# A nanobody against a Patescibacteria host attachment protein

The target was a host attachment protein from the Patescibacteria group, or possibly one domain of it.

Target sequence: MKIPEPLHSYDKATLLVMTDSEHAKPFLLKDRDITPLEEINIDFPPKDNEDWREADTMTPGGIHSAHTEEKLDTEKVRRFSQMLANMLQTLLQDGVYEELILTVPHEHVNEFVEALHNDVRARLTMTIPKLLTKEPLLEILERVQKEA

Starting nanobody, numbered sequentially along the chain: QVQLVESGGGSVQAGGSLRLSCAASGQTSNIVMMGWFRQAPGKEREGVAALDIILDRTYYADSVKGRFTVSLDNAKNTVYLQMNSLKPEDTALYYCAGLGLTLTETRTFKLYSYWGQGTQVTVSA

All structures and outcomes here were computed, and none was checked by experiment.

## The CDR2 edge and the CDR3 core

The first step was Y59S in the binder's CDR2, where the tyrosine had lain across target loop residues M58, T59 and P60. The variant came out ahead in the prediction and became the incumbent. Serine kept only the M58 contact. Elsewhere, binder N30 gained a hydrogen bond to target T90 and binder L99 reached target F44, while binder R57 came near the like-charged target R79. The ring was apparently dispensable, and removing it may have let the nanobody settle differently.

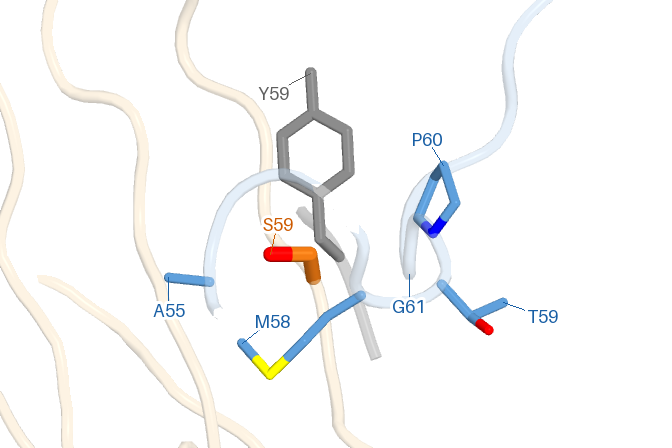
Y59S beside target M58, T59 and P60, with the old side chain in gray, the new one in orange and target residues in blue. Only one of the repeated predictions is pictured each time, with dashes for its possible hydrogen bonds; some don't hold up in repeat predictions, and the text doesn't count them.

Step two combined D52R in CDR2 with L99F and L101W in CDR3. The aspartate had formed a salt bridge with target R79, L99 had touched target F44, P46 and W52, and L101 had met target I42, M83 and M87. The combination ranked worse and was dropped.

The new arginine paired with target D43 and hydrogen-bonded to the F44 backbone, while the phenylalanine kept only F44. The tryptophan spread over target E38, I40, M83 and M87 and bonded to the N41 backbone. The whole pose shifted, and binder F37 and R45 lost their hold on target D51. A charge reversal and two bulkier side chains probably displaced the nanobody, though their effects could not be separated.

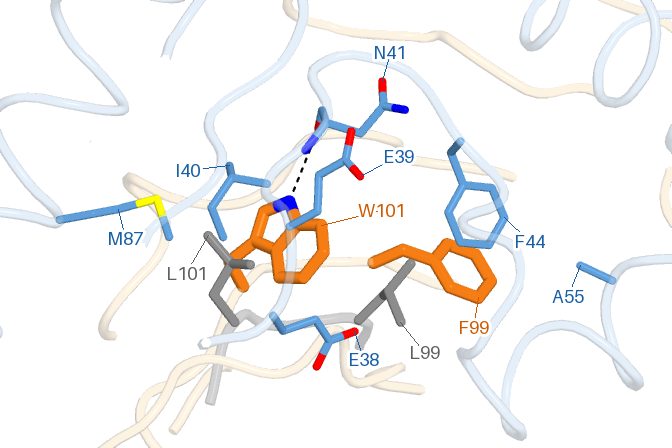
L101W and L99F, with target E38, I40, N41, F44 and M87.

Next came F109L in CDR3, replacing a ring that rested against M87, T90 and L91 on a target helix. The predicted loss was large, and the variant could not be placed reliably on the target. Leucine preserved the hydrophobic character, so the size or flat shape of the ring was probably what mattered.

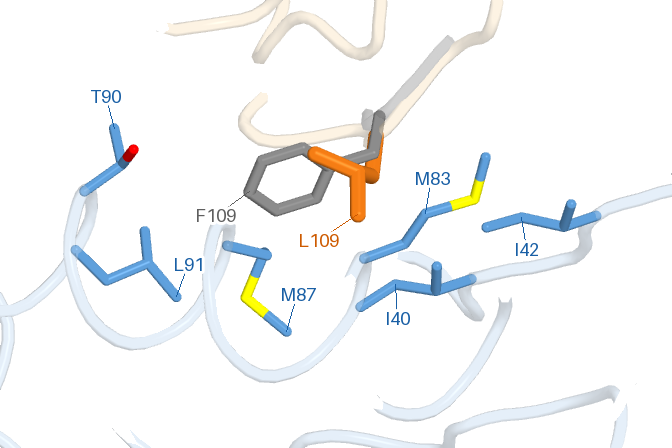
F109L among target I42, M83, M87, T90 and L91.

## The target's G61 loop and the far side of CDR3

In step four, T58S altered a CDR2 residue whose backbone hydrogen-bonded to that of target G61. It fell far behind the incumbent, with no dependable binding geometry. Serine could have made the same backbone bond, so the contacts did not explain the result.

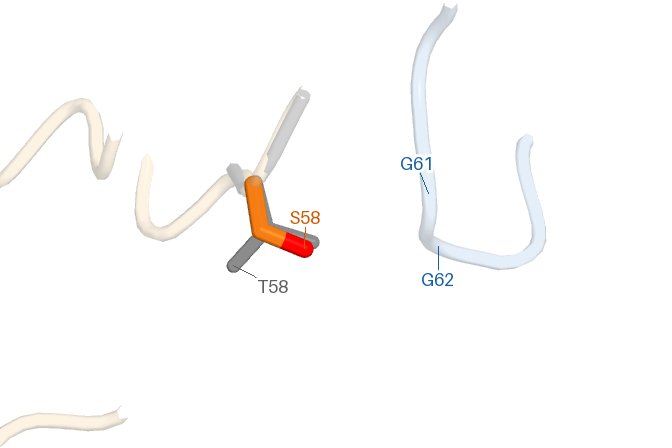
T58S laid onto the incumbent's pose, near target G61 and G62.

Step five returned to the binder's phenylalanine against target M87, T90 and L91, this time with F109K. The lysine variant ranked far worse, and its placement was uncertain. Burying a charge on this largely nonpolar patch would be expected to cost energy, in addition to the loss of the ring.

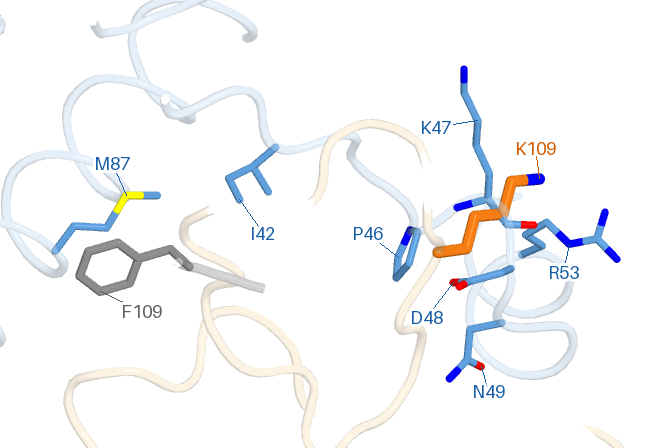
F109K superimposed on the incumbent's pose, with target I42, P46, D48 and M87.

S113D followed, at a CDR3 serine that hydrogen-bonded to target N49 and W52. The result was a large predicted loss, without a trustworthy model of the complex. Aspartate is larger, charged and normally unable to donate a side-chain hydrogen bond, so it probably suited this site less well than a small hydroxyl.

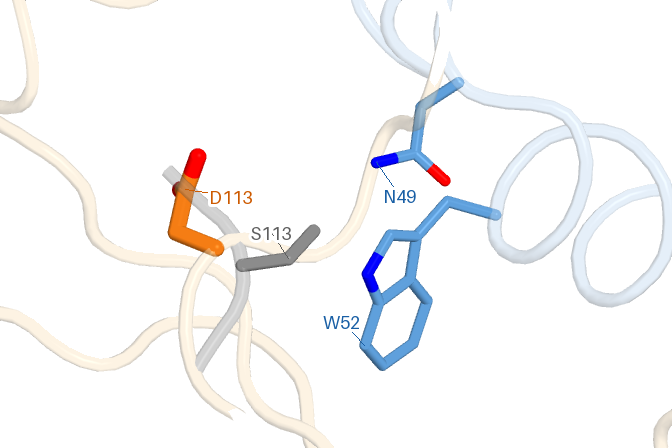
S113D overlaid on the incumbent's pose beside target N49 and W52.

Step seven was T108V, at a CDR3 threonine lying against target E38. It came out far behind in the prediction, and no convincing pose emerged. Valine has nearly the same shape, with a methyl in place of the hydroxyl, which suggested that polarity mattered beside the glutamate. That threonine had hydrogen-bonded to E38 in the starting design, although not in the incumbent, which still carried Y59S alone.

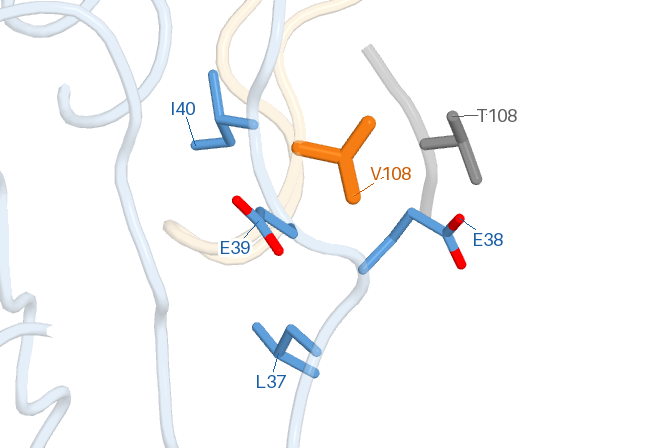
T108V placed in the incumbent's pose, alongside target L37, E38, E39 and I40.

## CDR1, CDR3 and the target helix around M83

Step eight made N30L, T58H and G98V together, one in each CDR. The asparagine had hydrogen-bonded to target T90, the threonine had made its backbone bond with target G61, and the glycine had only grazed target W52. This design ranked better and became the incumbent, carrying all three substitutions forward with Y59S.

The new leucine settled against target M83 and N86, and neighbouring binder S29 took over the hydrogen bond to T90. The histidine merely brushed target T59, P60 and G61, and the valine still made little contact with W52. Binder D52 also came near the like-charged target D56. Added hydrophobic contact with the helix was a plausible source of the gain, but no substitution was tested alone.

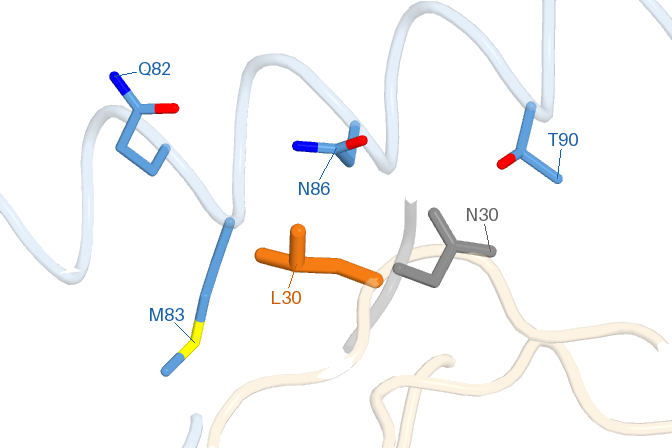
N30L against target Q82, M83, N86 and T90.

Step nine brought together D52T, L103F and S113K. The aspartate had paired with target R79 while sitting near D56, the leucine had touched target T90, and the serine had bonded to target N49 and W52. A large predicted loss followed, and the binding mode was unresolved. Any relief of charge repulsion was perhaps outweighed by losing the salt bridge or the serine's bonds, or by crowding from the new ring.

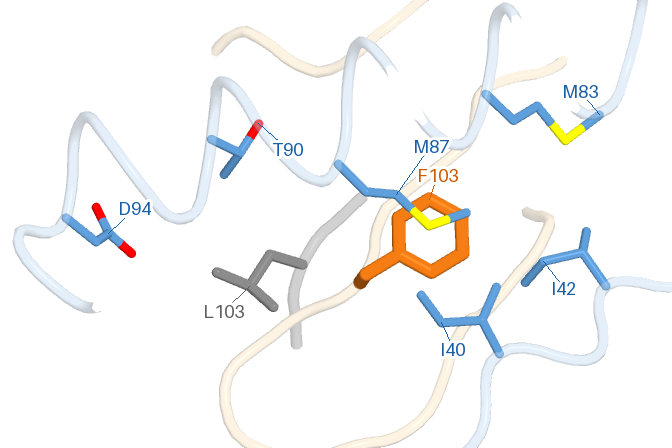
L103F laid onto the incumbent's pose, with target M83, M87, T90 and D94.

G100V then replaced a CDR3 glycine that had no consistent contact with the target. It ranked far worse, leaving no reliable complex to inspect. Contacts offered no explanation, but the loop may have needed a backbone conformation that a branched residue could not easily adopt.

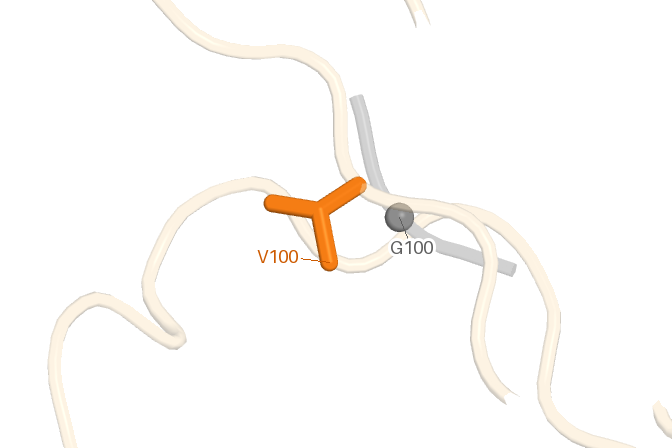
G100V in the binder, with no target residue close enough to be drawn.

Step eleven combined S29E and G35V in CDR1 with L111F in CDR3. The serine had hydrogen-bonded to target T90 and the N86 backbone, the glycine had lightly touched target W52, and the leucine had sat against target I42 and P46. The trio came out far behind in the prediction.

The valine now met target W52 and A55, and the phenylalanine added target F44 and M83, but the glutamate found no steady partner. Binder L30 lost target M83, binder F37 lost target W52, and binder I54 lost target R78. The larger residues seemed to gain local contact at the expense of the wider fit, although the missing serine bonds could also have been responsible.

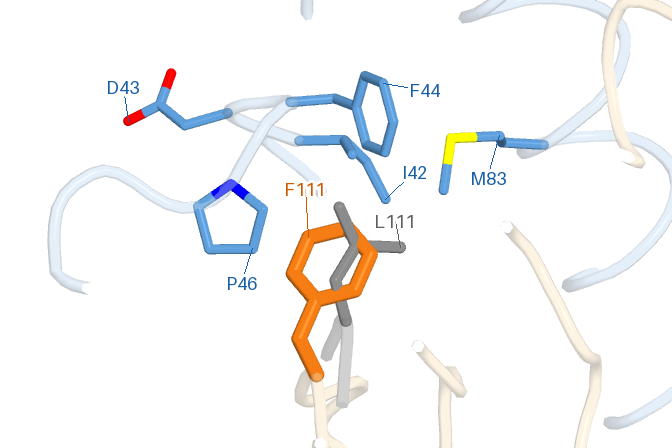
L111F with target I42, F44, P46 and M83.

Step twelve, L30D, changed the CDR1 leucine that leaned on target M83 and N86. The predicted loss was again large, with no credible pose. Neutral asparagine and leucine had both been accommodated here, so a negative charge beside the methionine was the likely difficulty.

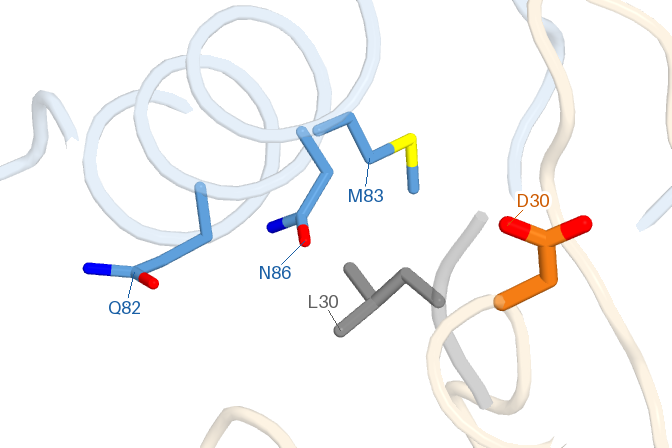
L30D overlaid on the incumbent's pose, facing target Q82, M83 and N86.

## The target's F44 patch and the helix near R79

In step thirteen, I54A in CDR2 accompanied L99P and L111M in CDR3. The isoleucine had lain along target R78, R79 and Q82, L99 had covered target F44, P46 and W52, and L111 had contacted target I42 and P46. The variant ranked far worse and could not be positioned with confidence. Alanine removed nonpolar surface, proline restricted the backbone and methionine added flexibility, any of which might have contributed.

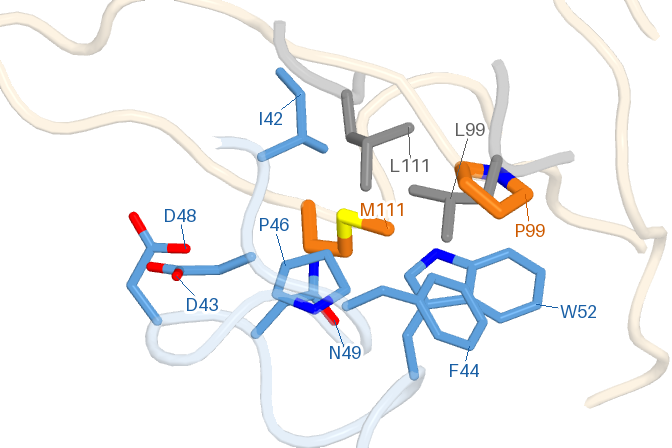
L111M and L99P set into the incumbent's pose, with target I42, F44, P46 and W52.

L55K came next, at a CDR2 leucine nestled against target E75, R78 and R79. It fell far behind in the prediction, and the arrangement of the complex was uncertain. Leucine had probably used the nonpolar stems of these charged side chains. Lysine might have paired with the glutamate, but would also have brought a positive charge close to the arginines.

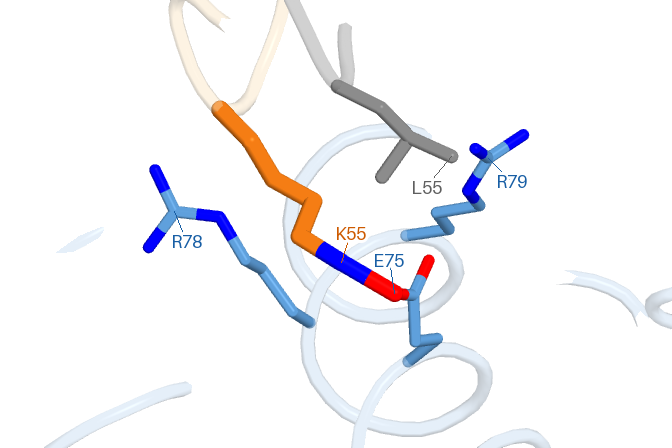
L55K beside target E75, R78 and R79.

## CDR3 around target L91

Step fifteen was R107Q in CDR3. This arginine had formed a salt bridge with target D94 in the starting design, but in the incumbent it only skimmed target V96. The substitution gave a large predicted loss. Glutamine made glancing contact with target L91. Farther away, binder G47 lost its backbone hydrogen bond to target E54, binder I54 lost target R78, and binder D52 moved away from target D56. The local contacts did not account for so large an effect, though the distant changes hinted at altered seating.

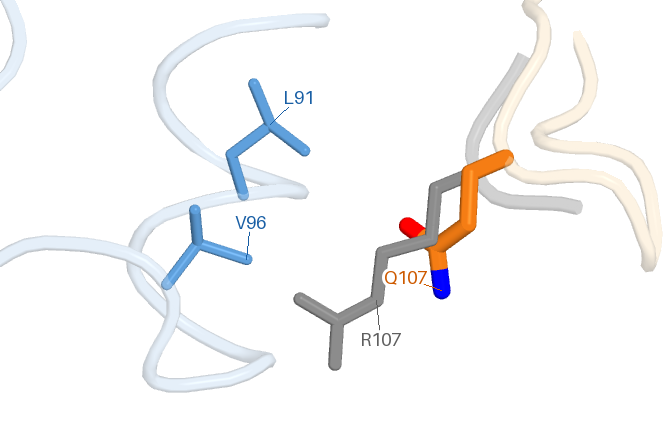
R107Q near target L91 and V96.

Step sixteen, F109I, put isoleucine in place of the binder's ring on target M87, T90 and L91. It ranked far worse, with no well-defined pose. Leucine, lysine and isoleucine had now all lost heavily here, suggesting that the patch favored a broad aromatic face and that hydrophobicity alone was insufficient.

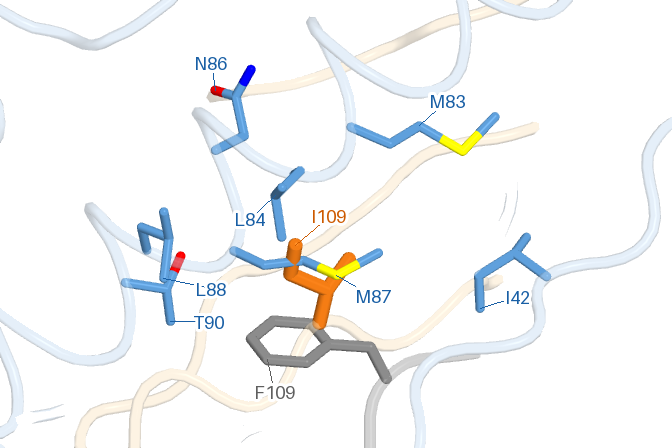
F109I superimposed on the incumbent's pose, with target I42, M83, M87 and T90.

## The whole interface

The best design was the incumbent from step eight, carrying N30L, T58H, Y59S and G98V. It ranked far better than the starting nanobody, and its interface was predicted with moderate confidence.

Final sequence: QVQLVESGGGSVQAGGSLRLSCAASGQTSLIVMMGWFRQAPGKEREGVAALDIILDRHSYADSVKGRFTVSLDNAKNTVYLQMNSLKPEDTALYYCAVLGLTLTETRTFKLYSYWGQGTQVTVSA

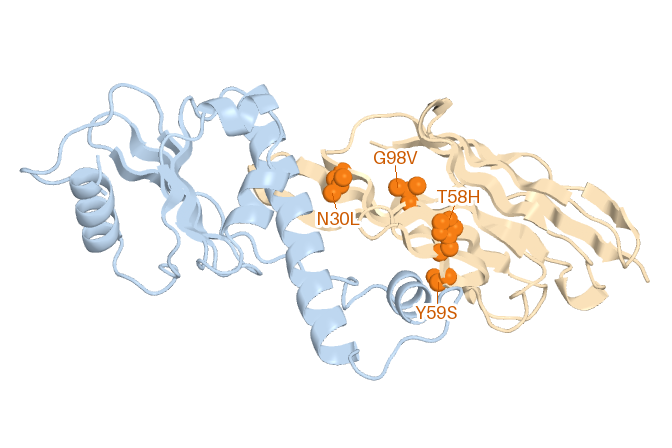
The final complex, with the target in pale blue, the binder in pale orange and the side chains that differ from the start as orange spheres.

The predictions favored a binder that covered two largely nonpolar areas of the target. On the helix from target M83 to L91, the binder placed F109 and leucines at 30, 101 and 103, with the clearest evidence for keeping the phenylalanine. Around target I42, F44, P46 and W52, it used V32, M33, F37, A97, L99 and L111, although none of these was varied alone. Aliphatic side chains at binder 54 and 55 suited the stretch around target R78 and R79.

Around those areas, the predictions favored small, neutral hydroxyl residues: binder S113 beside target N49 and W52, binder T108 beside target E38, binder S59 beside target M58 and, less certainly, binder S29 beside target T90. The best model also retained salt bridges from binder R45, D52 and R57 to target D51, R79 and E75, respectively. Binder G100 and R107 were worth keeping despite having little direct contact.

The predictions disfavored new charges at binder positions 30, 55, 109 and 113, and every combination that put an aromatic residue in place of a CDR3 interface leucine ranked worse. Even T58S, T108V and F109L brought large predicted losses, so chemical similarity was a poor guide to what this interface would tolerate.